The target is the ribonuclease P protein component of Candidatus Levybacteria bacterium RBG_16_35_6.

Target sequence: MLAKKNRLPAKASTRHFLIKIDASFFILKVGENKEKESRFSFVVSKNLDKRATARNRIKRQFRRFIEENCYRIRPGFDFLFKVKNQAIGKKTQEIHKQLENVLKKEGLINEKNSS

Starting nanobody binder, numbered sequentially along the chain: QVQLVESGGGLVQPGGSLRLSCAASGFTFSSYWMNWYRQVPGQGLEWVTSILLAGSAFYADSVKGRFTVSRDNPKSTVSLQMNSLKPEDTGVYYCMARNVFRSPIKHWGQGTQVTVSS

The two are predicted to dock like this:
């Protein structure tokens, strides 16, 4: 379960999302926040899959990555992940690999063996 | 020895353009977020723009649509294209490199003067 301090509230302003990264499984919006911690939100449109159980499954696949890697994700930013159709039915490993690669490419996540 | 050297400042008329450059040495440039700040007379430092490792960029509202930041990792340079310049853009522009660690290391340049006046 993602800690409350790391949950981006649904009513939070979207004006600060100045960066948009378009990947194959998702669109990522990033903005600086004024908090100590980074906050995360995951959006799956009903248009992608009308079944709530399917939408919740893919949200959990994305959320699990953040829960496992939050310690090395850069603090002080808000992250909004909008899931794309190409992520539907993909294995967790495939989703996590793209998440790591996208975040690493911009310097938003540190290497696991960085010391 | 770490060094950031800004260049390309000067005097320009309102509506004109300038291109600033920042040459980096003494550190692994491709591992740093690059930033531009400006010092306006009588005010503190104002953040202008940042560019992440792979080129994603974000801008202060006051410059969005007029300024474009870019980086050339092989040449260890970051550039700022400034178009449609206004008198309020006058100031000393500083390049700043910030690594991506939770306790960041920051390096600053000495600045280059930009003056927008008739």
């Amino acid at each position: 379960m993602l800690a409350k301090k790391n949950r981006l509230p649904a009513k939070a302003s979207t004006r600060h999302f100045l960066i948009k990264i378009d990947a194959s499984f998702f669109i990522l919006k990033v903005g600086e926040n004024k908090e100590k911690e980074s906050r995360f939100s995951f959006v799956v449109s009903k248009n992608l899959d009308k079944r709530a159980t399917a939408r919740n499954r893919i949200k959990r696949q994305f959320r699990r990555f953040i829960e496992e890697n939050c310690y090395r994700i850069r603090p002080g930013f808000d992250f909004l992940f909008k899931v794309k159709n190409q992520a539907i039915g993909k294995k967790t490993q495939e989703i996590h690999k793209q998440l790591e690669n996208v975040l690493k490419k911009e310097g938003l996540i540190n290497e696991k063996n960085s010391s | 020895q770490v060094q950031l050297v800004e260049s390309g400042g000067g005097l320009v008329q309102p509506g004109g353009s300038l291109r600033l450059s920042c040459a980096a040495s003494g550190f692994t440039f491709s591992s740093y977020w690059m930033n531009w700040y400006r010092q306006v007379p009588g005010q503190g430092l104002e953040w202008v723009t940042s560019i992440l490792l792979a080129g994603s960029a974000f801008y202060a509202d006051s410059v969005k649509g007029r300024f474009t930041v870019s980086r050339d990792n092989p040449k260890s340079t970051v550039s700022l294209q400034m178009n449609s310049l206004k008198p309020e853009d006058t100031g000393v522009y500083y390049c700043m490199a910030r690594n991506v660690f939770r306790s960041p290391i920051k390096h600053w340049g000495q600045g280059t003067q930009v003056t927008v006046s008739s």

All structures and effects of sequence changes described here come from computational prediction, not from measurement.

## Variant 1: position 98

The binder receives lysine in place of Arg98 in CDR3. The starting design has no reliable modelled position on the target, so the arginine has no known contacts. Computed binding is essentially unchanged, and the starting design remains the parent sequence. This swap preserves the positive charge and leaves the binder's placement just as uncertain.

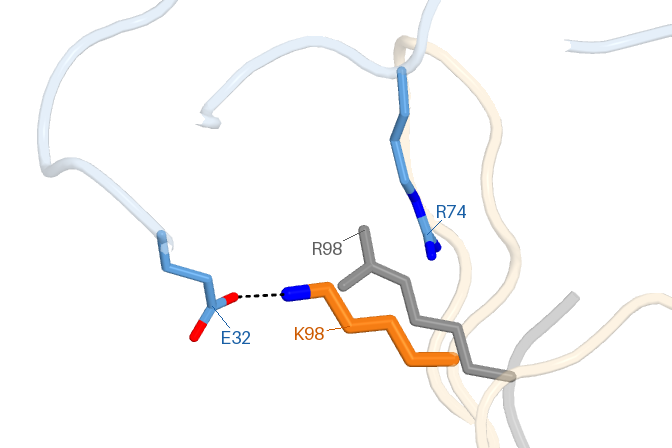
Lysine in place of binder Arg98 with target Glu32 and Arg74; close-ups show the old side chain in gray, the new one in orange and target residues in blue. The close-ups each come from a single predicted structure, whose polar contacts are dashed; the description keeps to bonds found in a majority of the models.

## Variant 2: positions 53 and 102

Aspartate in place of Leu53 in CDR2 is combined with tyrosine in place of Arg102 in CDR3. Neither original binder residue has an established contact. Predicted affinity falls, and both swaps are dropped. Each makes the binder more negative, but with no dependable model of the complex, their effects cannot be explained or separated.

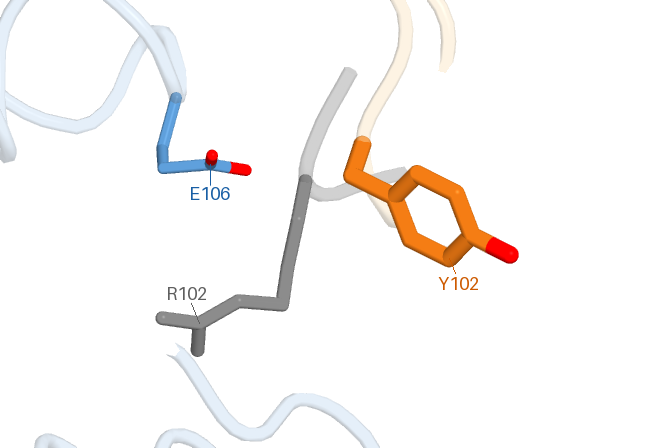
Tyrosine in place of binder Arg102, shown with target Glu106.

## Variant 3: positions 54 and 102

This variant carries arginine in place of Ala54 in CDR2 and histidine in place of Arg102, binder residues whose partners are undefined. It is predicted to bind more weakly and is set aside. Its placement is again uncertain. Both variants that remove Arg102 fare worse, but each includes a second swap that could be responsible.

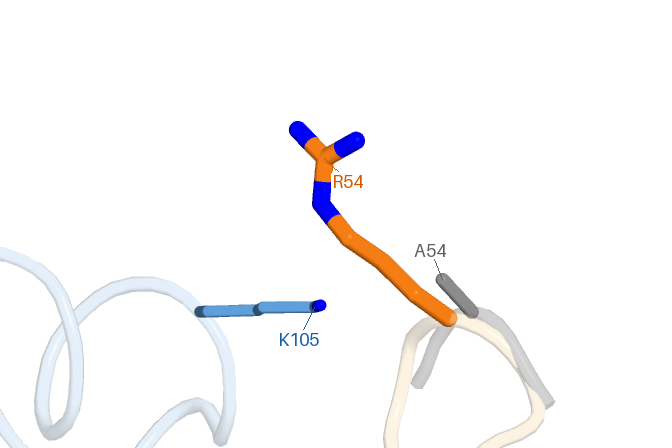
Arginine in place of binder Ala54, shown with target Lys105.

## Variant 4: position 53

Valine goes in place of the binder's Leu53, which has no assignable contacts. Predicted affinity holds about level, and leucine stays. The shorter side chain is still hydrophobic, and the binder still lacks a defined position on the target.

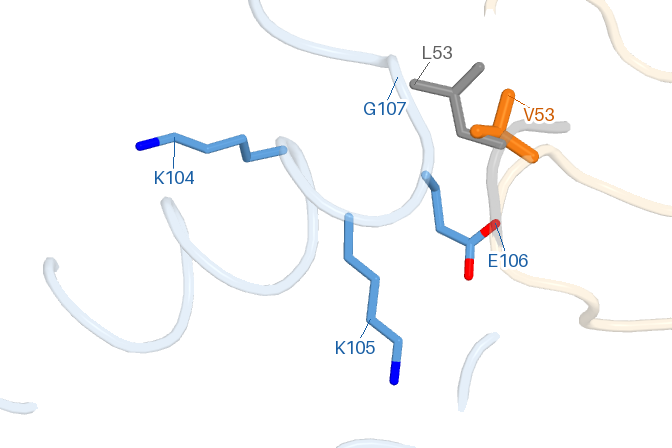
Valine in place of binder Leu53, shown with target Lys104, Lys105, Glu106 and Gly107.

## Variant 5: position 52

The same swap is made one residue earlier in CDR2, with valine in place of Leu52, whose partners are also unknown. Computed binding goes down, so the parent sequence is retained. Valine's shorter reach may matter here, although the model is too uncertain to identify a lost contact.

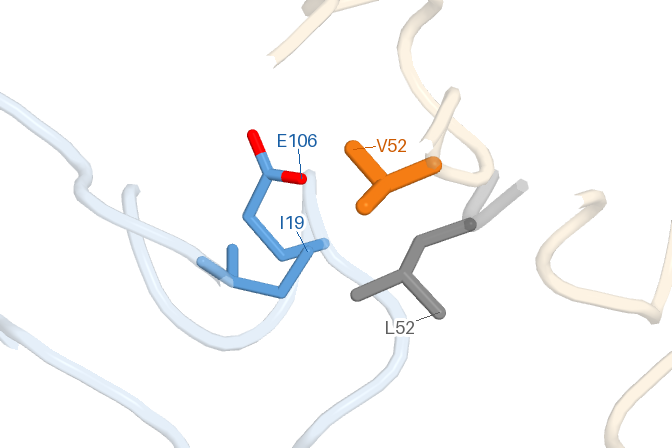
Valine in place of binder Leu52, shown with target Ile19 and Glu106.

## Variant 6: position 58

The binder has methionine in place of Phe58, a CDR2 residue with no established partners. There is little change in computed binding, and the swap is not adopted. Exchanging the ring for a flexible hydrophobic chain does not settle where the binder sits.

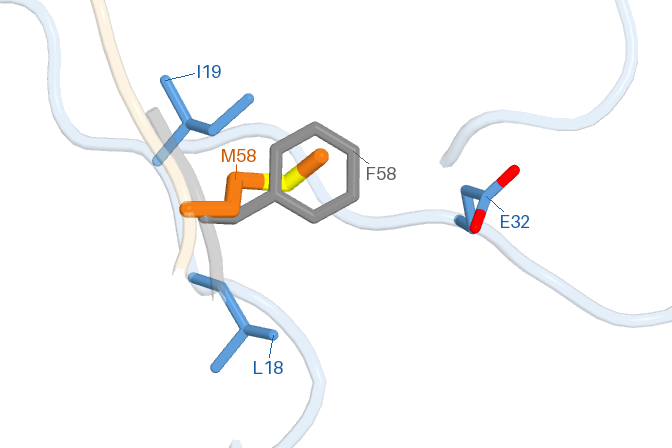
Methionine in place of binder Phe58, shown with target Leu18, Ile19 and Glu32.

## Variant 7: position 98

Glutamate in place of Arg98 reverses the charge at a binder position that has no defined contacts. The modelled interface improves, and this variant becomes the parent sequence. The binder now has a credible position on the target, with Glu98 forming a salt bridge to target Arg74. Arginine and lysine would both be repelled by that residue, which plausibly explains why glutamate helps where lysine does not.

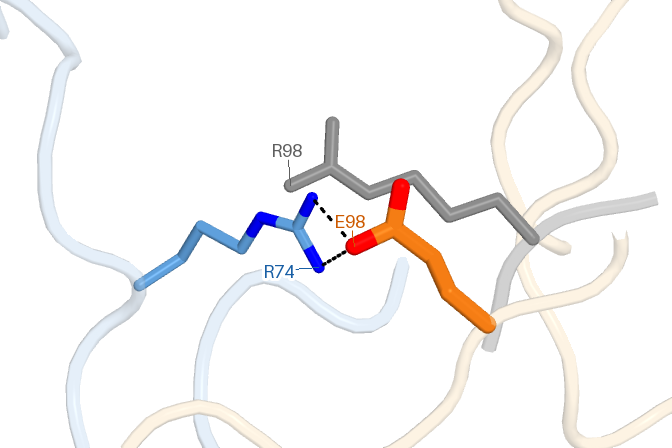
Glutamate in place of binder Arg98, shown with target Arg74.

## Variant 8: positions 56 and 101

The swaps are glutamine in place of Ser56 in CDR2 and leucine in place of Phe101 in CDR3. Ser56 rests against target Ile19 and hydrogen-bonds to target Glu106, while Phe101 lies against target Asn110. Predicted affinity falls sharply, and neither swap is kept. The binder can no longer be placed reliably. Glutamine may be too long to reproduce the serine's hydrogen bond, but a contribution from the leucine cannot be excluded.

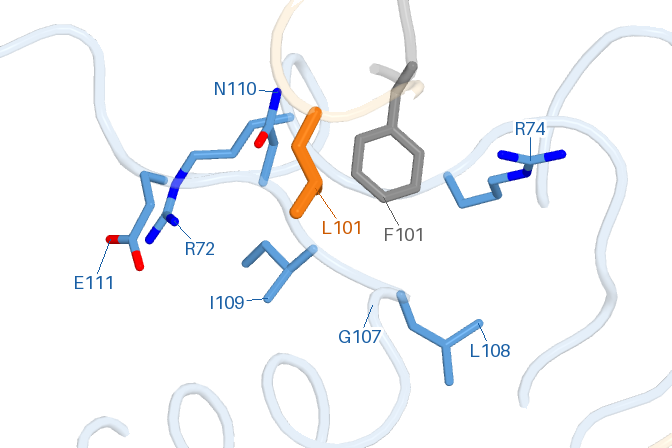
Leucine in place of binder Phe101, shown with target Arg72, Arg74 and Gly107 through Glu111.

## Variant 9: position 101

Glutamine is introduced alone in place of the binder's Phe101, the ring that meets target Asn110. The variant is predicted to bind more tightly and takes over as the parent sequence. Gln101 only grazes target Arg74 and Asn110. In CDR2, however, Leu52 gains contact with target Ile19, and the backbones of Leu53 and Ser56 gain hydrogen bonds to target Glu106. A polar side chain may suit the surroundings of position 101 better and allow CDR2 to seat more closely.

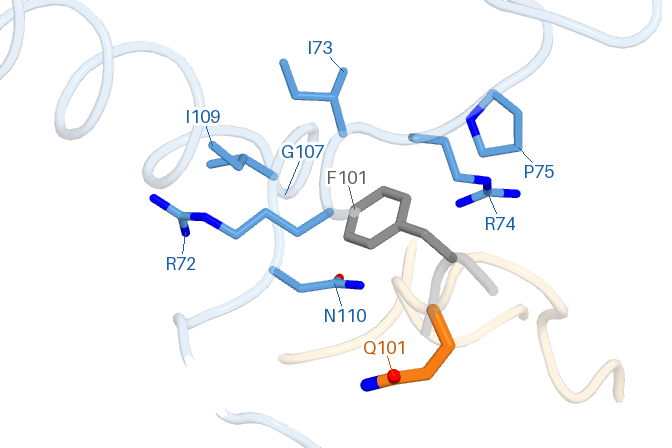
Glutamine in place of binder Phe101, shown with target residues including Arg74, Gly107 and Asn110.

## Variant 10: position 52

Phenylalanine stands in place of the binder's Leu52, which contacts target Ile19 and Glu106. The modelled interface deteriorates, and leucine is retained. The ring keeps those partners and also reaches target Phe77 and Leu108, while the backbone of binder Val100 gains a hydrogen bond to target Asn110. However, the backbone hydrogen bonds from binder Leu53 and Ser56 to Glu106 disappear. The added bulk probably displaces CDR2, costing more than the extra packing returns.

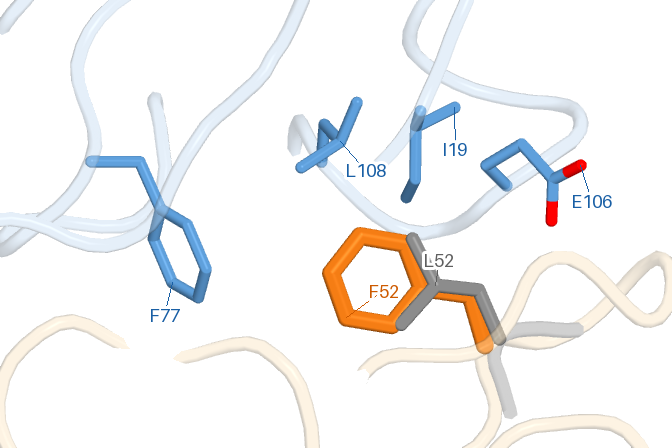
Phenylalanine in place of binder Leu52, shown with target Ile19, Phe77, Glu106 and Leu108.

## Variant 11: positions 58 and 103

Leucine in place of Phe58 accompanies arginine in place of Ser103 in CDR3. Phe58 lies against target Ile19, Gly31, Glu32 and Phe77, whereas Ser103 has no persistent partner. Computed binding stays about the same, leaving the parent sequence as it is. Leu58 keeps Ile19 and Phe77 and exchanges the other contacts for target Leu18, while Arg103 makes no lasting contact. This hydrophobic patch appears not to require an aromatic ring.

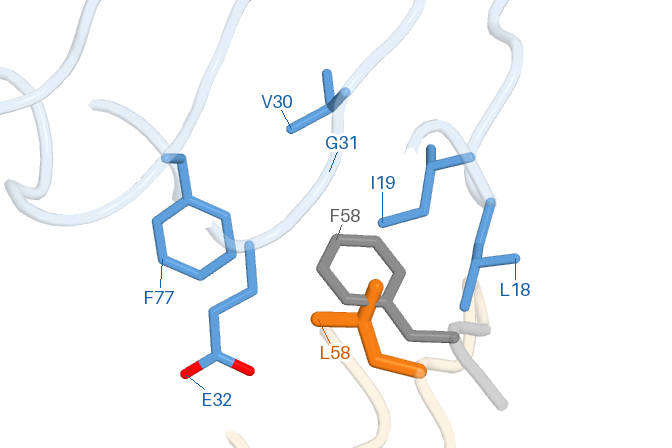
Leucine in place of binder Phe58, shown with target Leu18, Ile19, Val30, Gly31, Glu32 and Phe77.

## Variant 12: position 103

Here the only swap is arginine in place of Ser103, a binder residue with no regular target contact. Predicted affinity hardly moves, and the swap is not carried forward. The arginine also fails to engage the target consistently, which fits the neutral result.

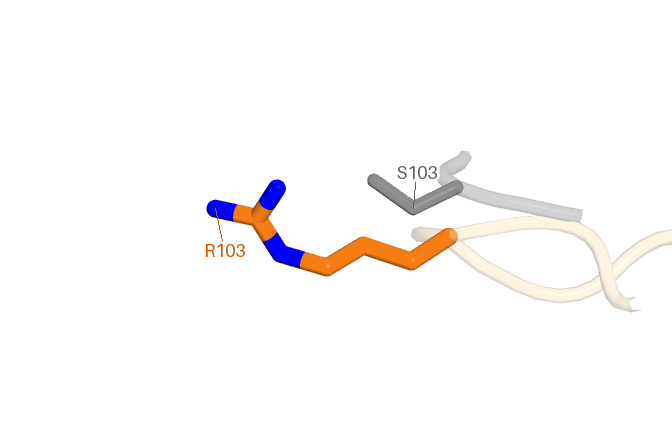
Arginine in place of binder Ser103, with no target residue near enough to draw.

## Variant 13: positions 59 and 103

Isoleucine in place of Tyr59 in CDR2 is paired with arginine in place of Ser103. Neither original binder residue touches the target consistently. Computed binding goes up, and both swaps enter the parent sequence. Ile59 just brushes target Leu18, and Arg103 still has no stable partner. Since the arginine alone is neutral, the gain probably comes from Ile59 or from the combination, though such a faint contact does little to explain it.

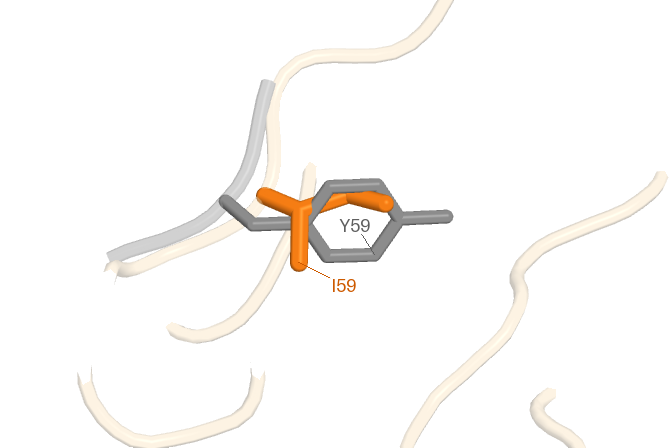
Isoleucine in place of binder Tyr59, with no target residue within drawing range.

## Variant 14: position 100

CDR3 receives tyrosine in place of Val100, which sits against target Gly107. The variant is predicted to bind more weakly, so valine stays. Tyr100 contacts target Arg74, Pro75 and Asn110, and its backbone hydrogen-bonds to Asn110. It no longer rests on Gly107, however, and binder Arg102 loses its contacts with target Tyr71 and Pro75. The large ring may shift the loop away from a fit that the compact valine allows.

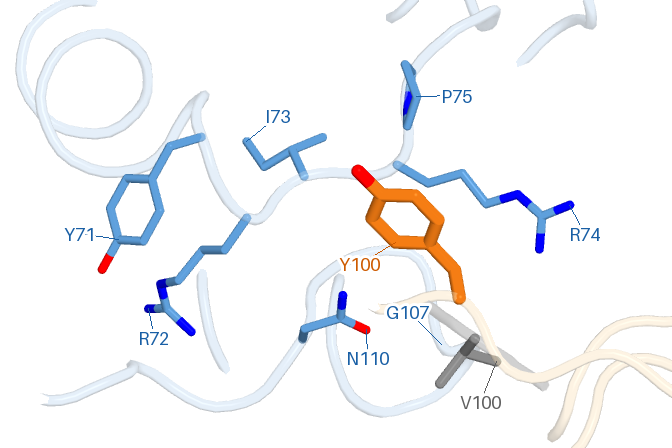
Tyrosine in place of binder Val100, shown with target Tyr71 through Pro75, Gly107 and Asn110.

## Variant 15: position 33

The swap is phenylalanine in place of Trp33 in CDR1. The tryptophan contacts target Arg74, Phe77, Gly107 and Leu108 and hydrogen-bonds to the backbone of target Glu106. Predicted affinity falls, and the parent sequence is kept. Phe33 reaches only Arg74 and Gly107. Its smaller ring lacks the indole NH, so the decline likely reflects the loss of both hydrophobic packing and the hydrogen bond.

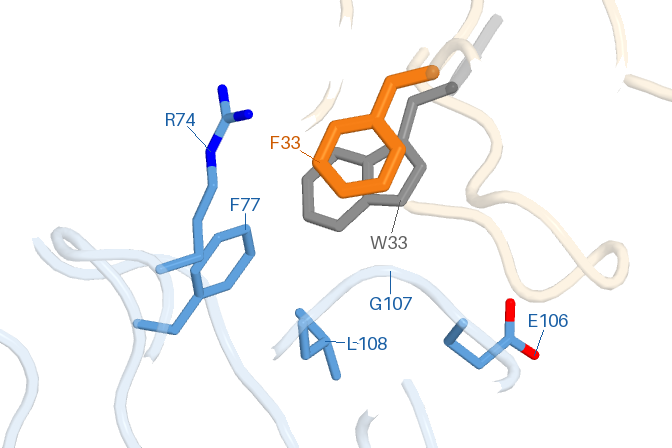
Phenylalanine in place of binder Trp33, shown with target Arg74, Phe77, Glu106, Gly107 and Leu108.

## Variant 16: position 52

Tyrosine goes in place of the binder's Leu52, which now touches target Ile19, Glu106 and Leu108. Computed binding goes down steeply, and the swap is discarded. No dependable placement of the binder remains. Tyrosine adds a hydroxyl to the bulk of phenylalanine, which may be hard to accommodate in this largely hydrophobic site. With valine also unfavorable, the position seems to prefer leucine's size and shape.

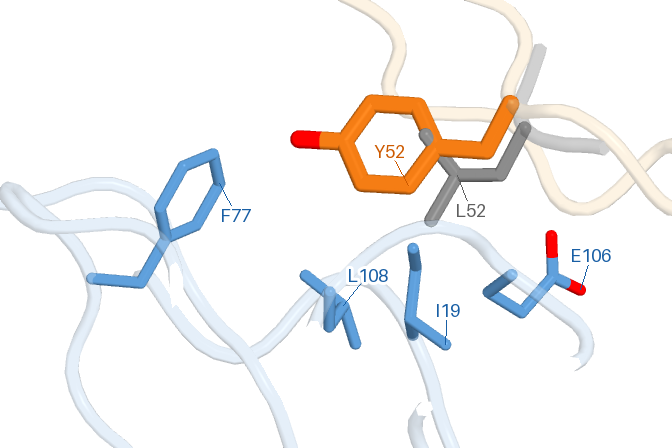
Tyrosine in place of binder Leu52, shown with target Ile19, Phe77, Glu106 and Leu108.

## Variant 17: position 104

The binder carries tyrosine in place of Pro104, a CDR3 residue that leans on target Arg74. Predicted affinity rises, and the variant becomes the parent sequence. Tyr104 has no persistent target contact, but its neighbors rearrange. Binder Gln101 now packs against target Asn110 and hydrogen-bonds to the backbone of target Glu111. Binder Arg102 leaves target Tyr71 and Pro75, and binder Arg103 approaches the like-charged Arg74. Removing proline's backbone constraint may let the loop settle into an arrangement that is better overall despite those apparent costs.

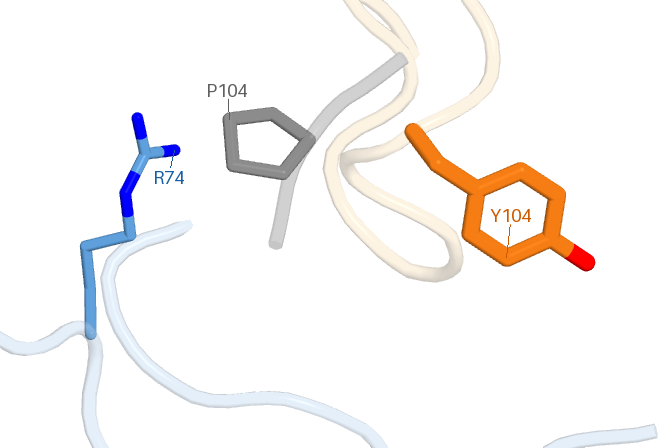
Tyrosine in place of binder Pro104, shown with target Arg74.

## What the predictions favor

The best design is variant 17, which differs from the start by Ile59, Glu98, Gln101, Arg103 and Tyr104. It is predicted to bind far more tightly than the starting design, and its interface is modelled with confidence.

Final sequence: QVQLVESGGGLVQPGGSLRLSCAASGFTFSSYWMNWYRQVPGQGLEWVTSILLAGSAFIADSVKGRFTVSRDNPKSTVSLQMNSLKPEDTGVYYCMAENVQRRYIKHWGQGTQVTVSS

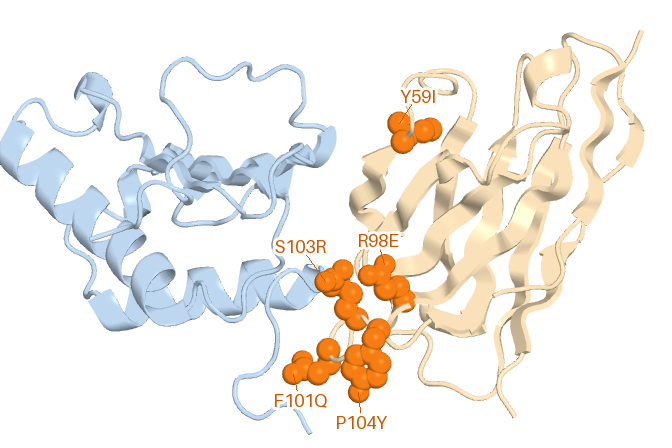
The whole final complex, with the target in pale blue, the binder in pale orange and the side chains that differ from the start as orange spheres.

The predictions favor an acidic residue at binder position 98, opposite target Arg74, and tryptophan at 33, where it packs against target Phe77 and Leu108 and donates a hydrogen bond to the Glu106 backbone. In CDR2, the backbones of Leu53, Ala54 and Ser56 hydrogen-bond to target Glu106 at the end of a helix, as does the serine side chain. Leucine at 52 suits this arrangement. Position 58 covers target Leu18, Ile19 and Phe77, and appears to accept either phenylalanine or leucine.

In CDR3, the models favor compact valine at 100 against target Gly107 and polar glutamine at 101 beside target Asn110, Glu111 and Ser114. Tyrosine at 104 and possibly isoleucine at 59 seem to help indirectly, while Arg103 shows no benefit of its own.

The predictions argue against a positive charge at binder position 98, valine or an aromatic ring at 52, a smaller ring at 33 and tyrosine at 100. Larger side chains that add contacts can still lower computed binding, apparently by disturbing the fit of the surrounding loop.